The target is the MOR1-like protein of fabids, possibly a single domain of it: MPRVLAGTNGPTDWNEALDIISFGSPEQSVEGMKVVCHELTQATNDPEGSAMDELIKDADRLVSCLANKVAKTFDFSLTGASSRSCKYVLNTLMQTFQNKRLAYAVKESTLDSLIIELLMWLLDERVPHMDDGSQLLKALNVLMLKILDNADRTSSFVVLINLLRPLDP

The starting binder is a nanobody, numbered sequentially rather than by an antibody scheme: QVQLQESGGGLVQAGGSLRLSCAASGTISSENEMGWYRQAPGKEREFVATISYYGLADYADSVKGRFTISRDNAKNTVYLQMNSLKPEDTAVYYCAVLDIYRPEDDYWGQGTQVTVSS

Structure prediction before any mutation:
């Protein structure tokens, strides 16, 4: 059964995809995330090409825009809406941080913002009651572990320590 | 080429359970989702469930809470656990490997019949 998804009414390249992720609604941003996932896969599967080198130059911008979208998708789903956009943003982040070269290129300030955002949702008592909330909690946990494994270890460790210090000086 | 082989269909009474399996031969890209669609007589094929390489699942509203999709990436196999089956779940169930960007690159199985008697 054929289906027509990306390319009909969605972004056609990387920059258009990041724009719709940054400025679109949670539902619109899904189409941008499909393009991002596709580009990440193509670059990973072409180790002799330069595509991954180009994506690494944009790693921080990608992660910054995805990190900002996490809150918007979770807020959208908390209104009673579908968690589909939540799943897409978490999936895109998982694929991003699966690649160690890309993960290592993310700046400490961007990691700080992302880790804080993920931790706040992981601890939010409303999340288990969202559409597919248990699935979202598992995904948040898995993503956090993937970030800690694959991003700059020093930056990740510093961010986690700083989060804990305000609770028990 | 990817070939898909479904199994686990059959006849079951309302309220019962079935577990479908679908093994894929060949190489599956990490961007591909695996999933299940169904087609009842006289109706169009409809979405049932998908699961990403990283384990995030999505479900049709009509099956949410009753069906669970899972995936074993090492075996290139997707499963559909169907609980609390209803007569309206009667259909041919098709396994799919879906390219989220290029639908022309989708692969489909031959289908397995699920019949739920009242």
């Amino acid at each position: 059964m054929p289906r027509v998804l990306a390319g009909t009414n969605g972004p056609t390249d990387w920059n258009e995809a990041l724009d719709i992720i940054s400025f679109g609604s949670p539902e619109q941003s899904v189409e941008g995330m499909k393009v991002v996932c596709h580009e990440l896969t193509q670059a990973t599967n072409d180790p002799e090409g330069s595509a991954m080198d180009e994506l690494i130059k944009d790693a921080d911008r990608l992660v910054s825009c995805l990190a900002n979208k996490v809150a918007k998708t979770f807020d959208f789903s908390l209104t009673g809406a579908s968690s589909r956009s939540c799943k897409y943003v978490l999936n895109t982040l998982m694929q991003t941080f699966q690649n160690k070269r890309l993960a290592y290129a993310v700046k400490e300030s961007t990691l700080d913002s992302l880790i804080i955002e993920l931790l706040m949702w992981l601890l939010d008592e409303r999340v288990p009651h969202m559409d597919d909330g248990s699935q979202l909690l598992k995904a948040l946990n898995v993503l956090m572990l993937k970030i800690l494994d694959n991003a700059d270890r020093t930056s990740s460790f510093v961010v986690l320590i700083n989060l804990l210090r305000p609770l028990d000086p | 080429q990817v070939q898909l082989q479904e199994s686990g269909g059959g006849l079951v009474q309302a309220g019962g359970s079935l577990r479908l399996s679908c093994a894929a031969s060949g190489t599956i890209s990490s961007e591909n989702e695996m999933g299940w669609y169904r087609q009842a007589p006289g109706k169009e094929r409809e979405f049932v469930a998908t699961i990403s390489y990283y384990g995030l699942a999505d479900y049709a509203d009509s099956v949410k809470g009753r069906f669970t999709i899972s995936r074993d990436n090492a075996k290139n196999t997707v499963y559909l656990q169907m609980n609390s089956l209803k007569p309206e779940d009667t259909a041919v169930y098709y396994c799919a490997v879906l390219d989220i960007y290029r639908p022309e690159d989708d692969y489909w199985g031959q289908g397995t019949q699920v019949t739920v008697s009242s």

All structures and binding outcomes here are computed predictions, and none is an experimental measurement.

Consider the binder mutation Tyr101Asp, which is predicted to worsen binding greatly. In the starting design, Tyr101 of CDR3 rests against the target's Ala6 and against Val35 and His38 on a target helix. With aspartate, the model cannot place the nanobody with confidence. A short, charged side chain probably lacks the reach and the nonpolar surface needed to cover this patch. The starting design remains the parent sequence.

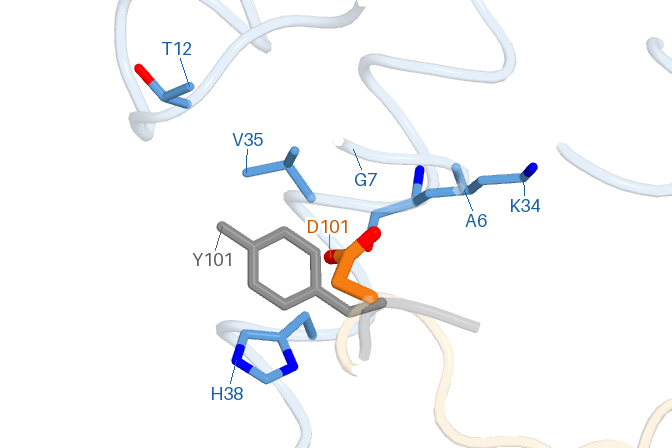
Tyr101Asp beside target Ala6, Val35 and His38, with the old side chain in gray, the new one in orange and the target's residues in blue. Each close-up shows one of several predicted models, with close polar atoms joined by dashes; a bond that most other predictions lack is treated as absent in the text.

For the Tyr54Phe variant, the predicted strength of binding grows. Tyr54, in CDR2, lies on the target's helical Met94 and Gln95. Phenylalanine keeps both contacts and adds the target's Gln98 and Lys146, while binder Ser30 gains a hydrogen bond to target Gln95. The site seems to suit an aromatic ring but to have little use for the hydroxyl, whose removal may let the ring settle more fully against the surface. This candidate becomes the parent sequence.

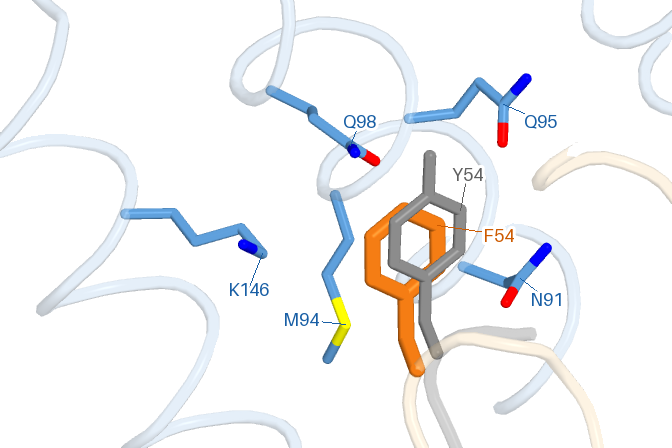
Tyr54Phe among target Met94, Gln95, Gln98 and Lys146.

What Pro103Gln does to predicted binding is weaken it. Pro103, in CDR3, touches Arg3 and Leu5 near the target's N-terminus, whereas glutamine touches only Leu5. Neighboring binder residues rearrange: Ile100 and Tyr101 pick up contacts with target Ala6, including a backbone hydrogen bond from Ile100, but Tyr101 leaves target Val35. Proline may help both by resting on Arg3 and by restricting the shape of the loop. The parent sequence keeps it.

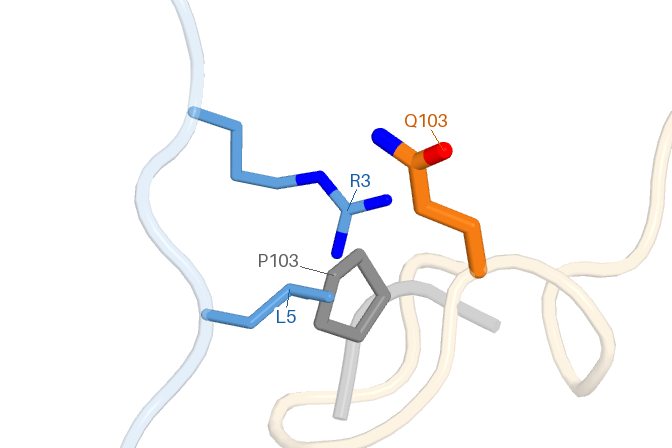
Pro103Gln next to target Arg3 and Leu5.

Consider Phe54Leu, which is expected to make binding much worse. Of the ring's four target partners, leucine retains only Met94, turning instead to Leu90, Ala139 and Val142, and the whole nanobody shifts. Binder Ser30 trades its hydrogen bond with target Gln95 for one with Gln98, binder Leu56 leaves target Asn91, and framework Lys64 loses its salt bridge to target Asp132. Hydrophobicity alone is apparently insufficient at position 54, where a broad, flat ring seems to keep the surrounding contacts in register. Phe54 stays.

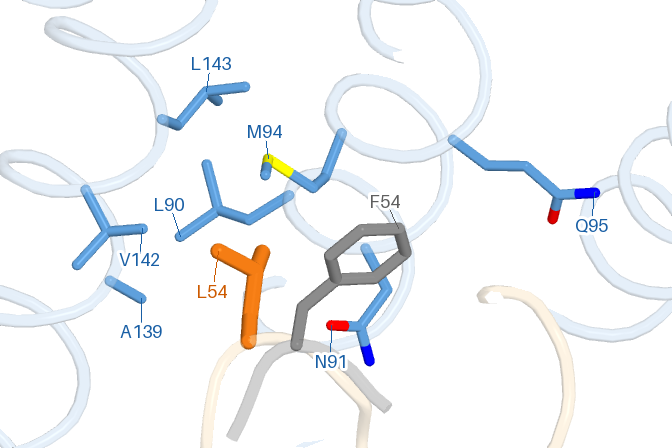
Phe54Leu with target Leu90, Met94, Gln95, Ala139 and Val142.

For the Ser30Asn + Leu98Thr variant, the modelled strength of binding shrinks. In the parent sequence, Ser30 of CDR1 hydrogen-bonds to target Gln95, and Leu98 of CDR3 lies against target Arg3. Neither replacement makes a lasting contact. The pose moves, and CDR3 also loses the backbone hydrogen bond from Asp99 to target Arg3, along with the contacts of Ile100 with target Lys34 and Pro103 with target Leu5. Either mutation could be responsible, and neither is carried forward.

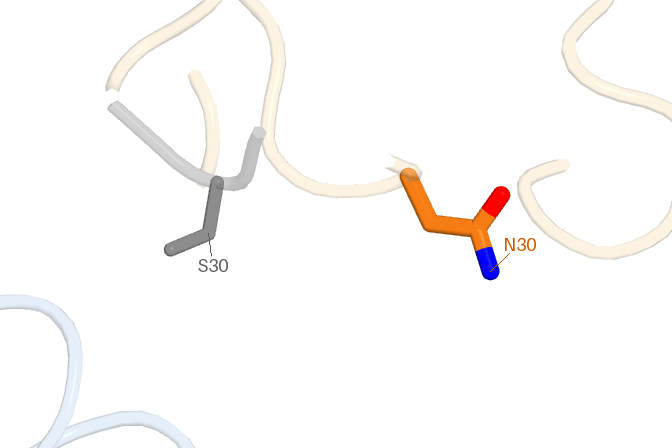
Ser30Asn, with the old binder laid onto the new pose and no target residue near enough to be drawn.

What Thr50Tyr does to computed binding is weaken it sharply. Thr50, in CDR2, forms a hydrogen bond with the backbone of target Met1. Tyrosine leans on Met1 without making that bond, and two other contacts disappear: binder Ser30 with target Gln95, and binder Leu98 with target Arg3. A plausible reading is that the space beside the target's N-terminus accommodates a small polar group but is crowded by a ring. Thr50 is retained.

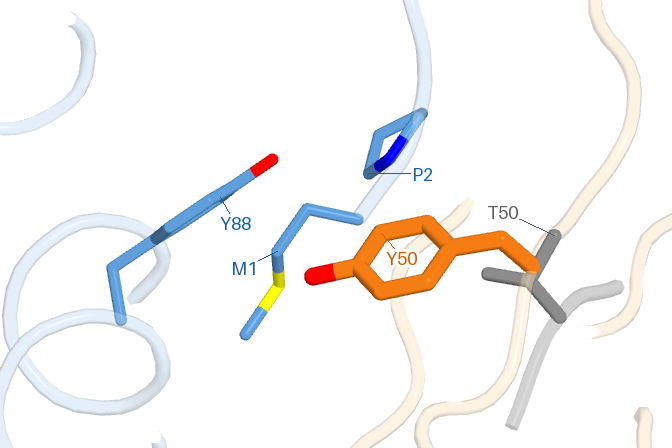
Thr50Tyr near target Met1, Pro2 and Tyr88.

Consider Ile100Phe, which tends to worsen binding in the model. Ile100, in CDR3, sits against target Lys34, whose long side chain offers a nonpolar stem. Phenylalanine gives up that partner for target Tyr88, and binder Leu98 comes away from target Arg3. The larger side chain seems to fit only by lying elsewhere, at some cost to the rest of the loop. The parent sequence is unchanged.

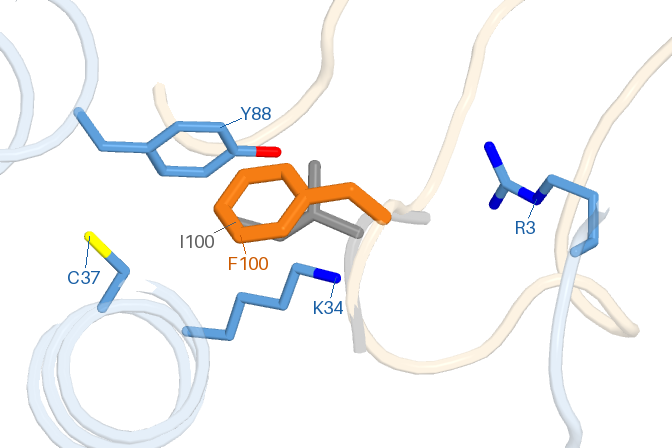
Ile100Phe among target Arg3, Lys34, Cys37 and Tyr88.

For the Thr50Lys + Leu56Glu variant, the predicted strength of binding shrinks drastically. The parent's Thr50 bonds to the backbone of target Met1, and its Leu56, also in CDR2, nestles among the target's helical Lys87, Asn91 and Ala139. With both replaced, no reliable arrangement of the complex emerges. Each mutation puts a charge where a neutral residue sat against the target, which can be costly if the charge loses water without finding a partner. Their effects cannot be separated, and both are dropped.

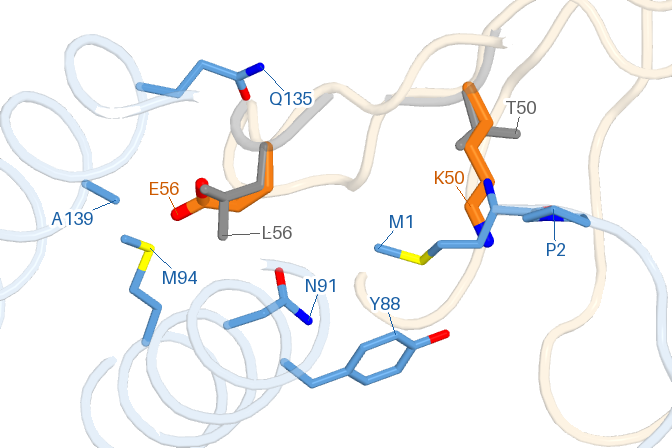
Thr50Lys + Leu56Glu laid onto the earlier design's pose, with target Met1, Pro2, Tyr88, Asn91 and Ala139.

What Leu56Trp does to expected binding is weaken it severely. Leucine's contacts with target Lys87, Asn91 and Ala139 give way to a complex too uncertain to interpret. Tryptophan preserves the largely nonpolar character of the position, so the likelier problem is a rigid double ring too bulky for the space between the target's helices. Leu56 remains.

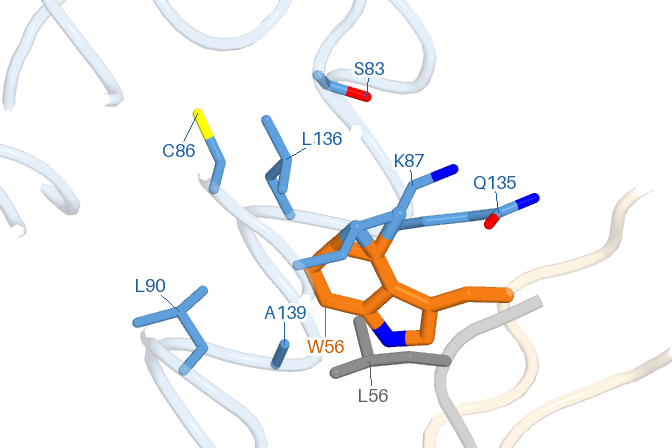
Leu56Trp with target Lys87, Leu90, Gln135 and Ala139.

Consider Leu56Ala, which is predicted to worsen binding by a wide margin. Again the model finds no dependable pose. A methyl group presumably cannot span target Lys87, Asn91 and Ala139 as leucine does. Taken with the tryptophan result, this suggests a site that selects for size and shape, with a medium aliphatic side chain fitting best. The parent sequence keeps its leucine.

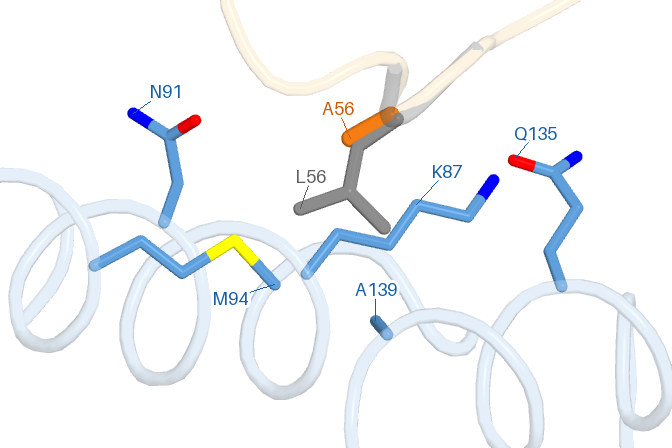
Leu56Ala laid onto the earlier design's pose, with target Lys87, Asn91 and Ala139.

For the Asp106Asn variant, the computed strength of binding persists at about the same level. Asp106, in CDR3, forms a salt bridge with target Arg3, and neutral asparagine has no stable partner there. Binder Leu98 and Asp99 also lose their contacts with Arg3, and binder Pro103 loses target Leu5. These losses do not explain the unchanged outcome, though they suggest that the salt bridge is dispensable. With no gain, the parent sequence retains Asp106.

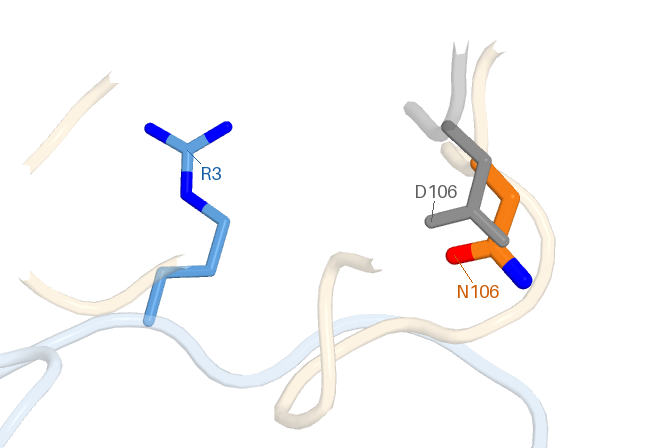
Asp106Asn beside target Arg3.

What Asp58Glu does to predicted binding is strengthen it. Asp58, in CDR2, touches target Met1 and forms a salt bridge with target Lys87, while lying near the like charge of target Asp132. Glutamate preserves all three relationships and also packs against Lys87, and binder Ser30 gains a hydrogen bond to target Gln98. The extra methylene probably lets the side chain lie along the lysine while still pairing with its charge. This candidate is the new parent sequence.

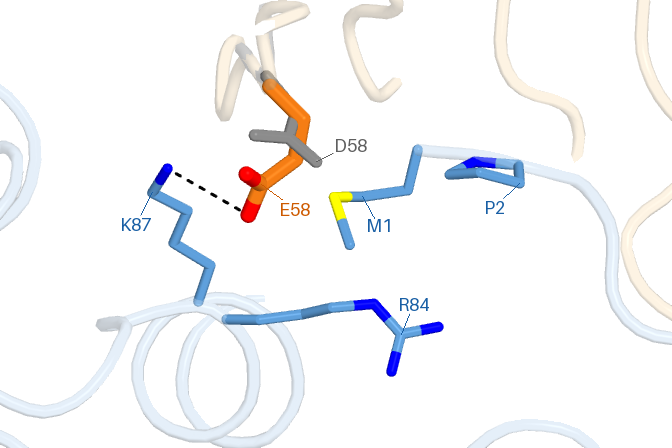
Asp58Glu with target Met1, Arg84 and Lys87.

Consider Tyr101Arg, which is expected to improve binding. In the current parent sequence, Tyr101 touches only target His38. Arginine reaches both His38 and Val35, although the hydrogen bond from binder Ser30 to target Gln98 disappears. Set beside the aspartate result, this suggests that position 101 needs reach more than aromaticity, and can carry a charge at the end of a long nonpolar stem. The sign of the charge may matter too. Arg101 is carried forward.

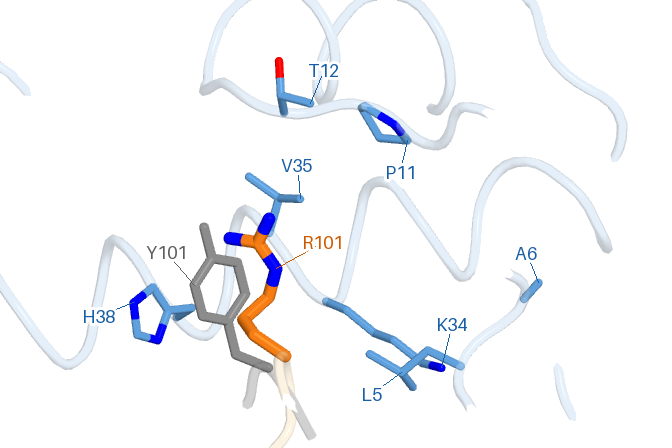
Tyr101Arg among target Pro11, Lys34, Val35 and His38.

For the Asp99Asn variant, the modelled strength of binding shrinks. Both residues at this CDR3 position make a backbone hydrogen bond to target Arg3. Elsewhere, binder Leu56 gains a contact with target Met94, while Glu31 of CDR1 loses its contact with target Cys37 and its hydrogen bond to target Thr41. Removing a negative charge near Arg3 may contribute, but the local contacts give no clear explanation. The parent sequence stays as it is.

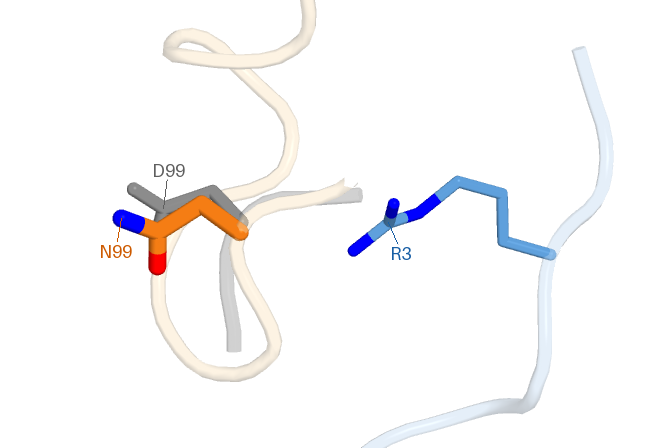
Asp99Asn next to target Arg3.

What Asp99Asn + Ile100Pro does to predicted binding is strengthen it. Asn99 keeps the backbone hydrogen bond to target Arg3, and Pro100 rests on target Lys34 as isoleucine did. Binder Arg101 now also touches Lys34 and hydrogen-bonds to the backbone of target Pro11, and binder Glu33 gains a hydrogen bond to target Tyr88. Binder Glu31 loses the same contacts as with Asp99Asn alone. Because that single mutation is unfavorable, proline is what makes the difference in the presence of Asn99, perhaps by stiffening CDR3 in a shape that presents Arg101 well. Proline is untested with Asp99, so whether it needs the asparagine is unknown. Both mutations are kept.

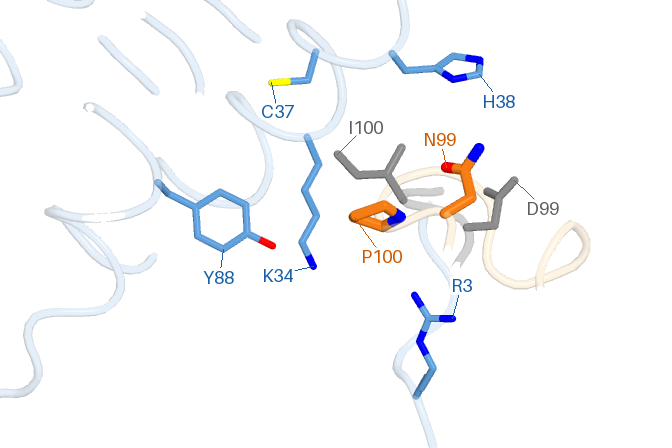
Asp99Asn + Ile100Pro with target Arg3, Lys34, His38 and Tyr88.

The best design carries Tyr54Phe + Asp58Glu + Asp99Asn + Ile100Pro + Tyr101Arg. It has a confidently modelled interface and is predicted to bind far better than the starting nanobody: QVQLQESGGGLVQAGGSLRLSCAASGTISSENEMGWYRQAPGKEREFVATISYFGLAEYADSVKGRFTISRDNAKNTVYLQMNSLKPEDTAVYYCAVLNPRRPEDDYWGQGTQVTVSS

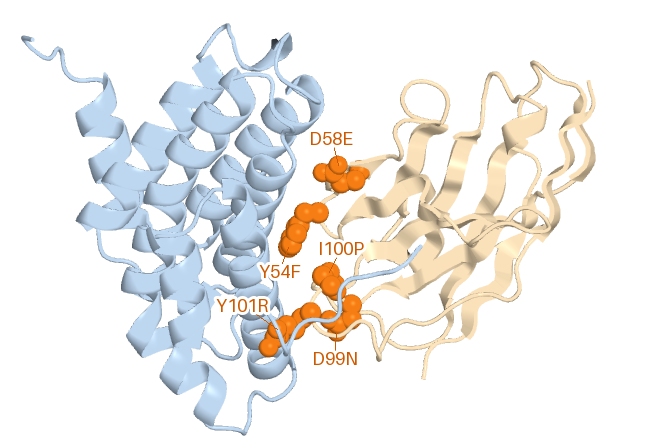
The final complex, with the target in pale blue, the binder in pale orange and the side chains that differ from the start as orange spheres.

The predictions favor a binder whose CDR2 fits closely against the target's helices. That means an aromatic ring at position 54, preferably phenylalanine, over target Met94 and Gln95, and leucine at 56 among target Lys87, Asn91 and Ala139. Glutamate is preferred to aspartate at 58, opposite target Lys87, and the small, polar threonine is preferred at 50. Supporting contacts, not tested by mutation, include hydrogen bonds from binder Ser52 to target Asn91 and from the binder's Ala57 backbone to target Lys87 and Gln135, and salt bridges from binder Lys64 to target Asp131 and Asp132.

In CDR3, the predictions favor a long side chain at 101, with arginine the best tried, across target Lys34, Val35 and His38. They also favor a compact residue at 100 against Lys34, best as proline following Asn99, and proline at 103 against target Arg3. The charge at 106 appears optional. They most strongly disfavor a short acidic residue at 101, leucine in place of the ring at 54, a much larger or smaller residue at 56, tyrosine at 50, and the paired charges at 50 and 56. Phenylalanine at 100, glutamine at 103, Ser30Asn + Leu98Thr, and Asn99 without the neighboring proline carry smaller but clear predicted costs.